Tuning a minibinder against a bacterial GrpB family protein

The surface this binder covers is a patchwork of loops, helices and strands, where charged side chains lie among aromatic rings and prolines. It belongs to a bacterial GrpB family protein, and the binder is a helical minibinder of 93 residues. All structures and binding outcomes here are computed, not measured.

Target sequence: MSFPTSEDVPISVVPYSAAWPGLFAAEARVLRAALQPWLVGEVEHIGSTAVVGLSAKPVIDIMAPVRDLESSRQAIAAAQSVGYCYFPYKPDEMHWFCKPSPAVRTHHLHLIPWRSQLWQERLAFRDALRRSSSLAQQYESLKLQLAARYPLDREAYTEAKAPFIASVLSAWREGLPSAA

Starting binder sequence: SLWETIQALLKQMSRFFRASEDASEAEREAAFRSAMRRISAILDDGDADDGDDEFLREYRKVKRRAKRVTSADELDRFYREAQRYFSGFKDEY

Computed backbone of the complex, before any changes:
Amino acid sequence: MSFPTSEDVPISVVPYSAAWPGLFAAEARVLRAALQPWLVGEVEHIGSTAVVGLSAKPVIDIMAPVRDLESSRQAIAAAQSVGYCYFPYKPDEMHWFCKPSPAVRTHHLHLIPWRSQLWQERLAFRDALRRSSSLAQQYESLKLQLAARYPLDREAYTEAKAPFIASVLSAWREGLPSAA
Amino acid sequence: SLWETIQALLKQMSRFFRASEDASEAEREAAFRSAMRRISAILDDGDADDGDDEFLREYRKVKRRAKRVTSADELDRFYREAQRYFSGFKDEY
Repeated sequence: MSFPTSEDVPISVVPYSAAWPGLFAAEARVLRAALQPWLVGEVEHIGSTAVVGLSAKPVIDIMAPVRDLESSRQAIAAAQSVGYCYFPYKPDEMHWFCKPSPAVRTHHLHLIPWRSQLWQERLAFRDALRRSSSLAQQYESLKLQLAARYPLDREAYTEAKAPFIASVLSAWREGLPSAA
Repeated sequence: SLWETIQALLKQMSRFFRASEDASEAEREAAFRSAMRRISAILDDGDADDGDDEFLREYRKVKRRAKRVTSADELDRFYREAQRYFSGFKDEY
């Protein structure tokens, strides 16, 4: 039996929007200005919205490089000043934020140490999908299938995606000179 | 850690939510009781949560609400609301 809630909205995987690169670019400009003292490299568009043609949940994921988590602690307040909500999700690996709120998200911000393992994995996954339309289509089909199977169960949706993500990252690691 | 506790709670609520799909009233009640035993164990294992940041305040609200759940319908509503707030952190790709 299904029970009513005022905010019971199914998982929404929508077709790729040509507006997504512009939304990233606009937000990246705001973030570069606010976070300049702590940035040590380029602000990156990551996640599914960074892959042209890929259906996705319409949330712009942004990754910005910092020297380390301790020296960038003051960047948390700076991100908050431009509308982000901070959460200590994996606080030993990144500073994580959502905007405008945890309940209504249009952007996620990830402050991640430059060239850390996590930094490299986020780019590696994005780039694998950018380089292979077949791989991107496999991920898209999986996400659509999971959204249809688990429309009201975000935990199950996220958990069921993990093997695909792990497989892509495993293949990337096997291609590294030191991993072989 | 407090993040691991949130993840564990969401996992148990999701398990209940899935077990309730097309379940008889008796099956749903059994799933509820099983879920609440596991949730109680998670809450009794207790992380230190001193501090006053926004995440700790939301975590404390989740703990208080989880302790007050007394029915399958309440657990269902709790999961539907909690997942909107805390989901997607793990969806890093």

Each variant is made from the reference, the best design so far. Changes are always in the binder, and target residues are marked as such.

Problem: How does S14→W/F55→V compare with the starting reference in affinity?

Solution: It is predicted to fall far short. Binder S14 hydrogen bonds to target D153, and binder F55 rests on target F87 and P88. The variant cannot be placed reliably, so crowding by tryptophan and loss of aromatic packing are only possible causes.

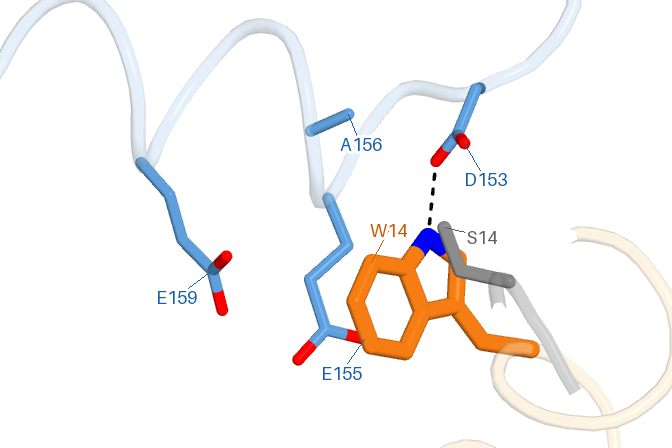
S14→W near target D153, E155, A156 and E159, with the old side chain gray, the new one orange and target residues blue. Only one of the repeated predictions is pictured each time, with dashes for its possible hydrogen bonds; some don't hold up in repeat predictions, and the text doesn't count them.

Problem: Does F17→L/Y85→N show enhanced affinity over the reference?

Solution: No, predicted affinity is comparable, and the reference stays. Binder L17 keeps contact with target D153 but not L152, while binder N85 only grazes target F87, P102 and R105, which the tyrosine engages. Binder R18 also loses its salt bridge to target D153. These contacts do not explain why so little changes.

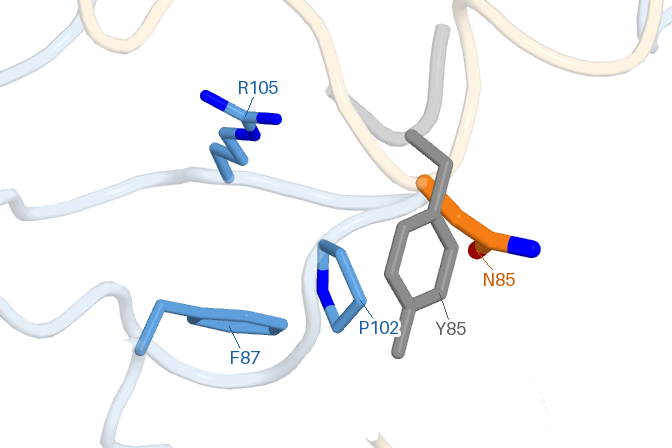
Y85→N beside target F87, P102 and R105.

Problem: Does R18→W/E92→Y weaken or strengthen the binder's grip?

Solution: It greatly weakens the predicted grip, leaving no dependable binding arrangement. In the reference, binder R18 pairs with target D153, and binder E92 with target K90 and R122. Neutral rings cannot form these salt bridges, though either change could be responsible.

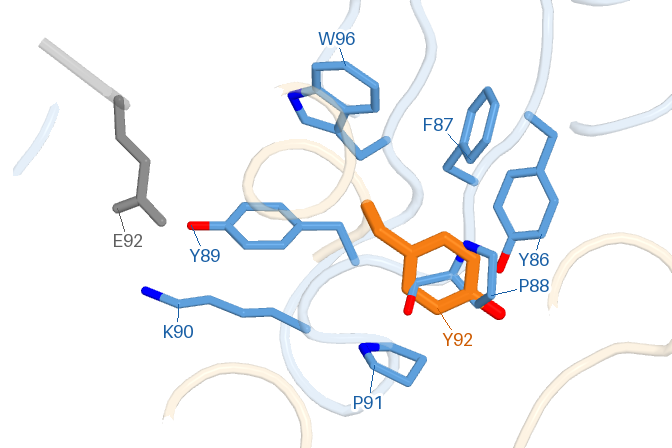
E92→Y, with the variant laid onto the earlier design's pose, near target F87, Y89, K90 and W96.

Problem: Would the binder bind better or worse after R80→Y/F86→V?

Solution: Far worse, by prediction. The salt bridge from binder R80 to target D8 gives way to a tyrosine that merely skims target L152 and D153. Binder V86 loses a faint contact with target R105, and binder S87 loses its backbone hydrogen bond there, suggesting that the disturbance spreads.

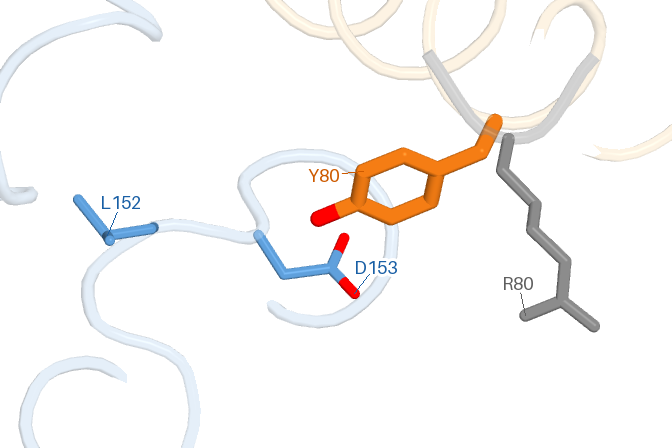
R80→Y near target L152 and D153, with the old binder laid onto the new pose.

Problem: How does K11→N/R28→Y measure up to the reference?

Solution: Its computed affinity is far lower. Binder position 11 trades a marginal contact with target E159 for one with E155, and position 28 has no lasting contact either way. The effect may be indirect, since binder F17 leaves target L152 and D153, and binder R18 loses its pairing with target D153.

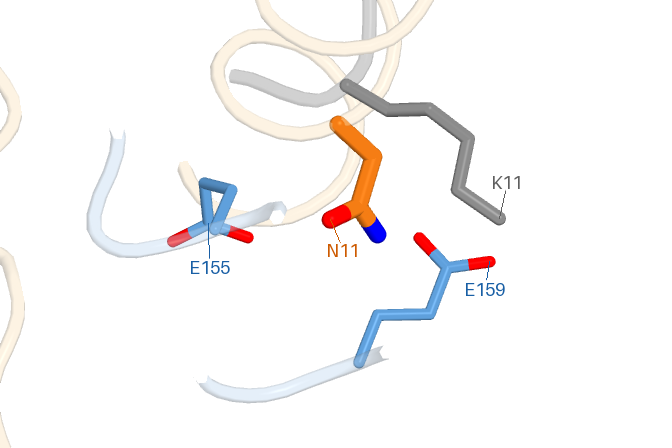
K11→N beside target E155 and E159.

Problem: Is affinity enhanced by R80→W/G88→S?

Solution: No, it is predicted to be sharply diminished. Binder W80 lies against target L152 and D153 instead of pairing with target D8, while binder S88 turns a light touch on target R105 into hydrogen bonding. Binder L10 and S14 lose their hold around target D153 and E155, so local gains may come at the first helix's expense.

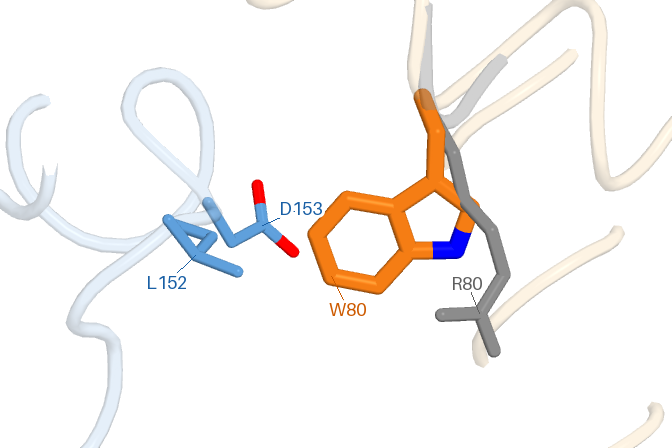
R80→W near target L152 and D153, with the old binder laid onto the new pose.

Problem: Does K11→R/K90→S loosen or tighten the grip?

Solution: It tightens the predicted grip, and this variant becomes the reference. Binder R11, like the lysine, hardly reaches target E159. Binder S90 gives up a salt bridge to target E155 and only brushes target Y89 and T158. Binder W3 and I6 gain packing on target F87, while binder Y85 loses it. A small residue at 90 may let the binder settle differently, but neither change is tested alone.

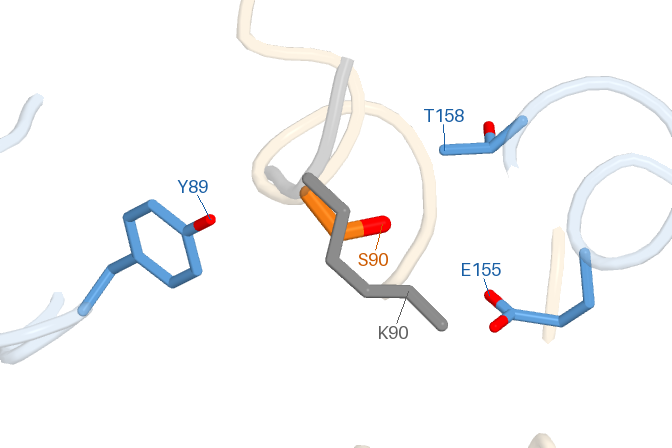
K90→S among target Y89, E155 and T158.

Problem: Would the binder hold on better or worse with E54→K/R84→D?

Solution: Much worse, as modelled. Binder position 54 stays at the fringe of target C85 and P102. Binder D84 exchanges the arginine's packing on target V9 for a salt bridge to target R154, while binder S87 loses contact with that residue. The new pair may not repay the lost packing and the cost of stripping water from its charges.

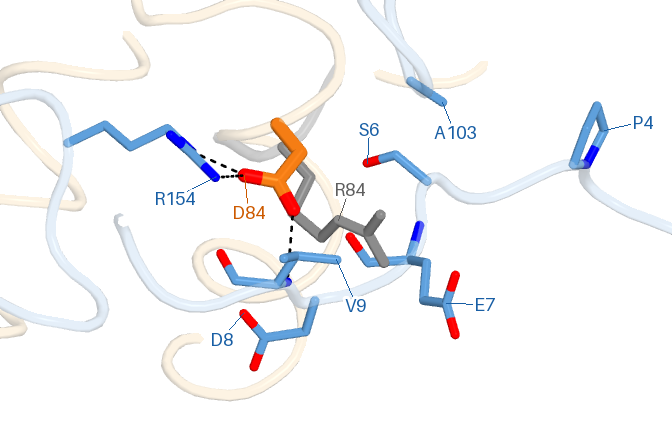
R84→D near target P4, D8, V9, A103 and R154.

Problem: Where does R18→Y/D91→S stand against the reference?

Solution: Far below it in predicted affinity, with no trustworthy placement on the target. In the reference, binder R18 bridges to target D153 and E159, and binder D91 to target K57 and K161. Removing complementary charge in both places plausibly explains the drop.

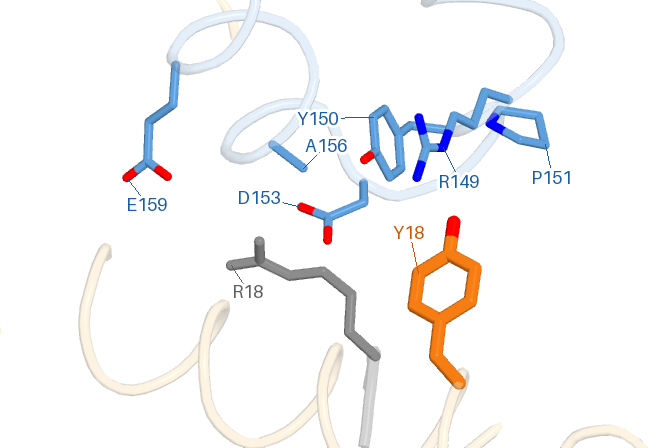
R18→Y near target R149, D153, A156 and E159.

Problem: Does R18→G/Y93→H raise affinity?

Solution: No, computed affinity falls steeply, and the binding mode becomes uncertain. Glycine removes binder R18's salt bridges and tends to destabilize helices. Histidine is smaller and more polar than binder Y93, which nestles against target R122, F125 and I165. Their shares of the loss cannot be separated.

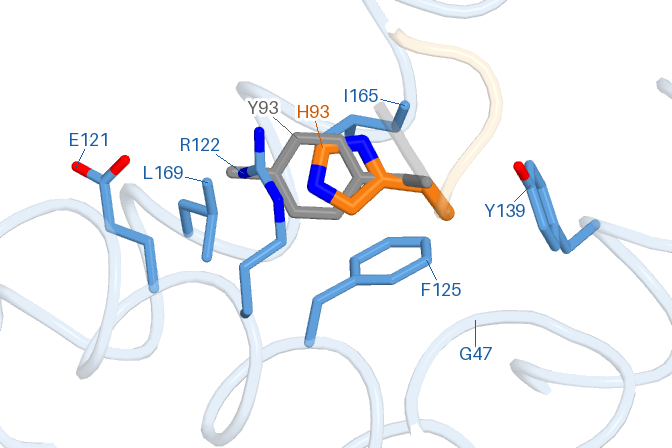
Y93→H near target R122, F125, Y139 and I165.

Problem: Is the grip weaker or stronger after R84→V/F89→W?

Solution: Stronger, by prediction, and both changes join the reference. Binder V84 keeps the arginine's contact with target V9 and adds target P4, a nonpolar pairing that should suit valine. Binder W89 gives up the phenylalanine's contacts with target F87 and W96, but stays against target Y89 and gains a backbone hydrogen bond to it. Binder Q83 also gains a hydrogen bond to target R154. Either change, or both, may supply the benefit.

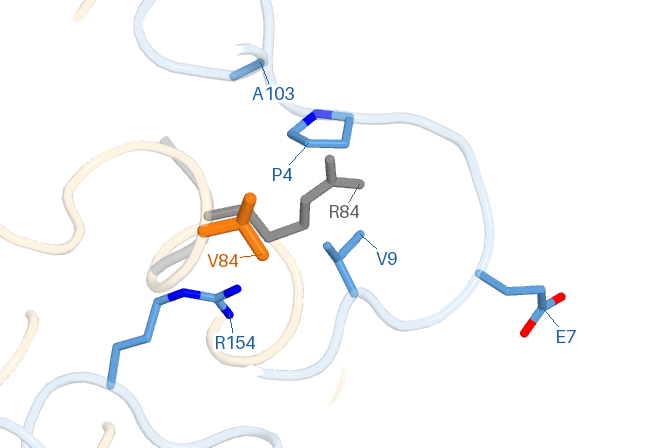
R84→V near target P4, V9, A103 and R154.

Problem: Would the binder bind better or worse after Q83→D/S90→Y?

Solution: Far worse, in the prediction. Binder D83 forms a salt bridge with target R154 but loses the glutamine's packing on target L152. Binder Y90 reaches target Y89, M94, L118 and R122, where serine makes almost no contact. The contacts look richer and do not account for the result.

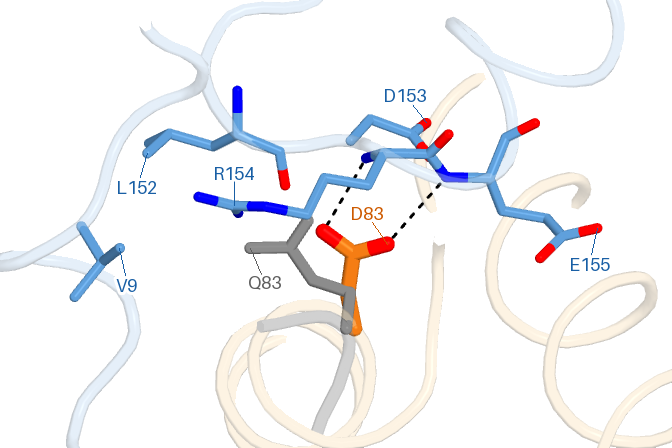
Q83→D beside target L152, D153, R154 and E155.

Problem: How does R65→L/E92→R compare with the reference?

Solution: It is expected to bind far less well, and its position on the target is unresolved. In the reference, binder R65 scarcely meets target F3, while binder E92 lies against target H110 and forms a salt bridge with target R122. Reversing the charge at 92 would set two arginines side by side, a plausible cause, though the change at 65 may contribute.

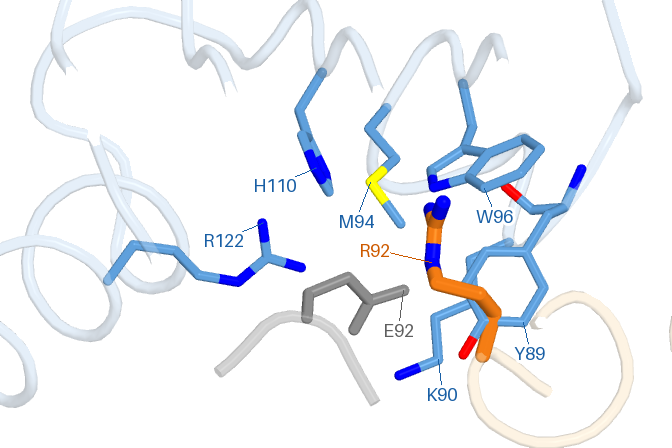
E92→R, with the variant laid onto the earlier design's pose, near target K90, H110 and R122.

Problem: Does Y85→P/S87→A show enhanced affinity over the reference?

Solution: No, predicted affinity is diminished. Binder P85 keeps a backbone hydrogen bond to target R105 but loses the tyrosine's packing on target M1, S2, F3, F87, P102 and A103. Binder A87 preserves the serine's contacts with target R105 and R154. Lost packing and proline's poor fit in a helix are possible reasons, but the changes are not tested separately.

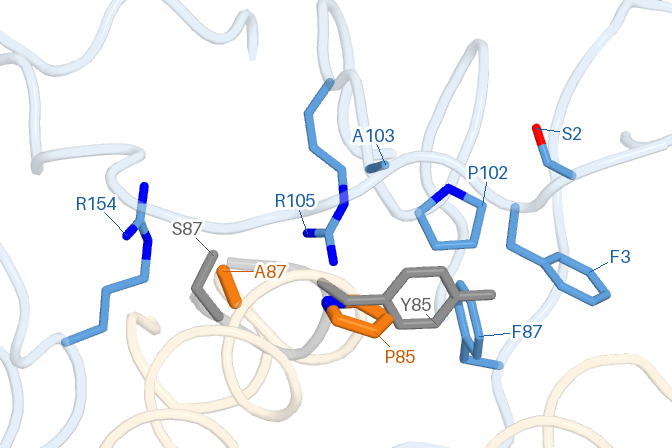
Y85→P/S87→A near target F3, F87, P102, R105 and R154.

Problem: Does F55→L/S90→R weaken or strengthen the grip?

Solution: It greatly weakens the computed grip. Binder L55 shifts from target F87 and P88 to P88 and P91. Binder R90 forms a salt bridge to target E155 that serine lacks, yet binder V84 comes away from target P4 and V9. This fits a preference for a small residue at 90, although the lost ring at 55 may matter too.

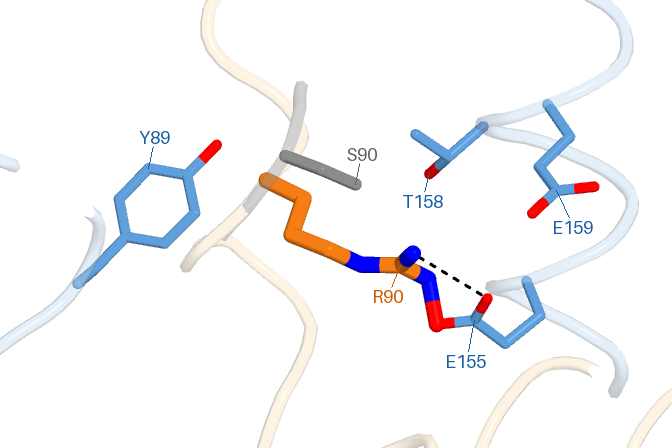
S90→R among target Y89, E155, T158 and E159.

Problem: Would the binder bind better or worse with R11→W/E92→R?

Solution: Far worse, as modelled, with no convincing fit to the target. In the reference, binder R11 only skirts target E155, while binder E92 packs against target H110 and pairs with target R122. The same charge reversal fares badly beside a different partner change, which strengthens the case for repulsion at 92 without clearing the tryptophan.

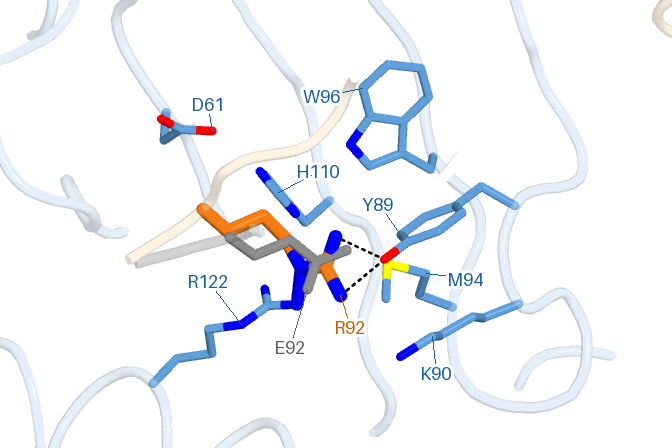
E92→R near target D61, K90, H110 and R122.

Problem: How does D52→N/Y93→L compare with the reference in affinity?

Solution: It is predicted to match closely, and the reference stays. Binder position 52 makes no lasting target contact with either residue. Binder L93 keeps the tyrosine's packing on target R122, F125 and I165 and its backbone hydrogen bond to target Y139, suggesting that nonpolar bulk serves here even without a ring.

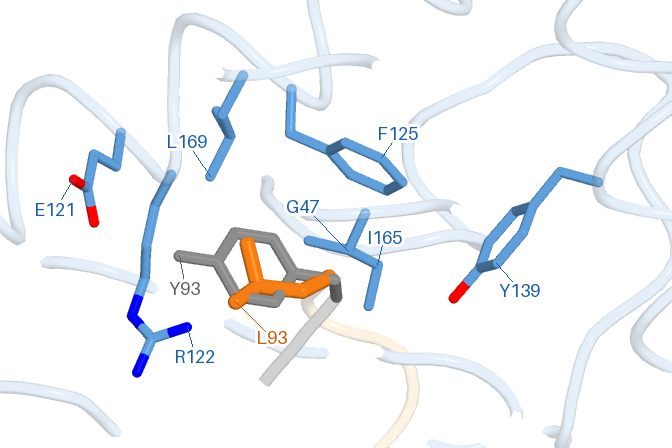
Y93→L near target R122, F125, Y139 and I165.

The best design overall carries K11→R/R84→V/F89→W/K90→S. It is predicted to bind far better than the starting design, and its interface is modelled with confidence.

Final binder sequence: SLWETIQALLRQMSRFFRASEDASEAEREAAFRSAMRRISAILDDGDADDGDDEFLREYRKVKRRAKRVTSADELDRFYREAQVYFSGWSDEY

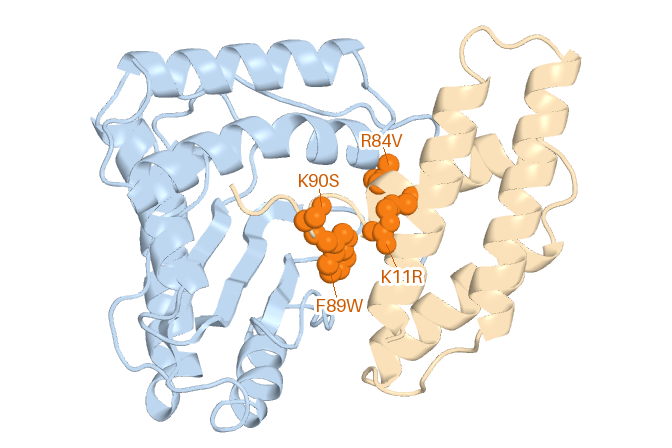
The whole final complex, with the target pale blue, the binder pale orange and side chains that differ from the start as orange spheres.

The predictions favor a binder that keeps particular charge pairs: binder R18 against target D153 and E159, binder R80 against target D8, binder D91 against target K161, and binder E92 against target R122. Neutral hydrogen bonding groups complete this polar framework, with binder S14 and Y79 at target D153 and binder Q83 at target R154.

They also favor nonpolar packing, with valine at binder 84 against target P4 and V9, and aromatic rings at binder 3, 55 and 89 along target F87, P88 and Y89. Tyrosine or leucine appears to serve at binder 93. Binder Y85 packs broadly in the final design, although asparagine there is tolerated in the starting one. Position 90 does best with a small serine.

The predictions argue against removing or reversing those paired charges, and against bulk at binder 14 or 90, aspartate at 83 or 84, and proline at 85. Because the changes come in pairs, each preference is an inference, and a new salt bridge alone is no assurance of better predicted binding.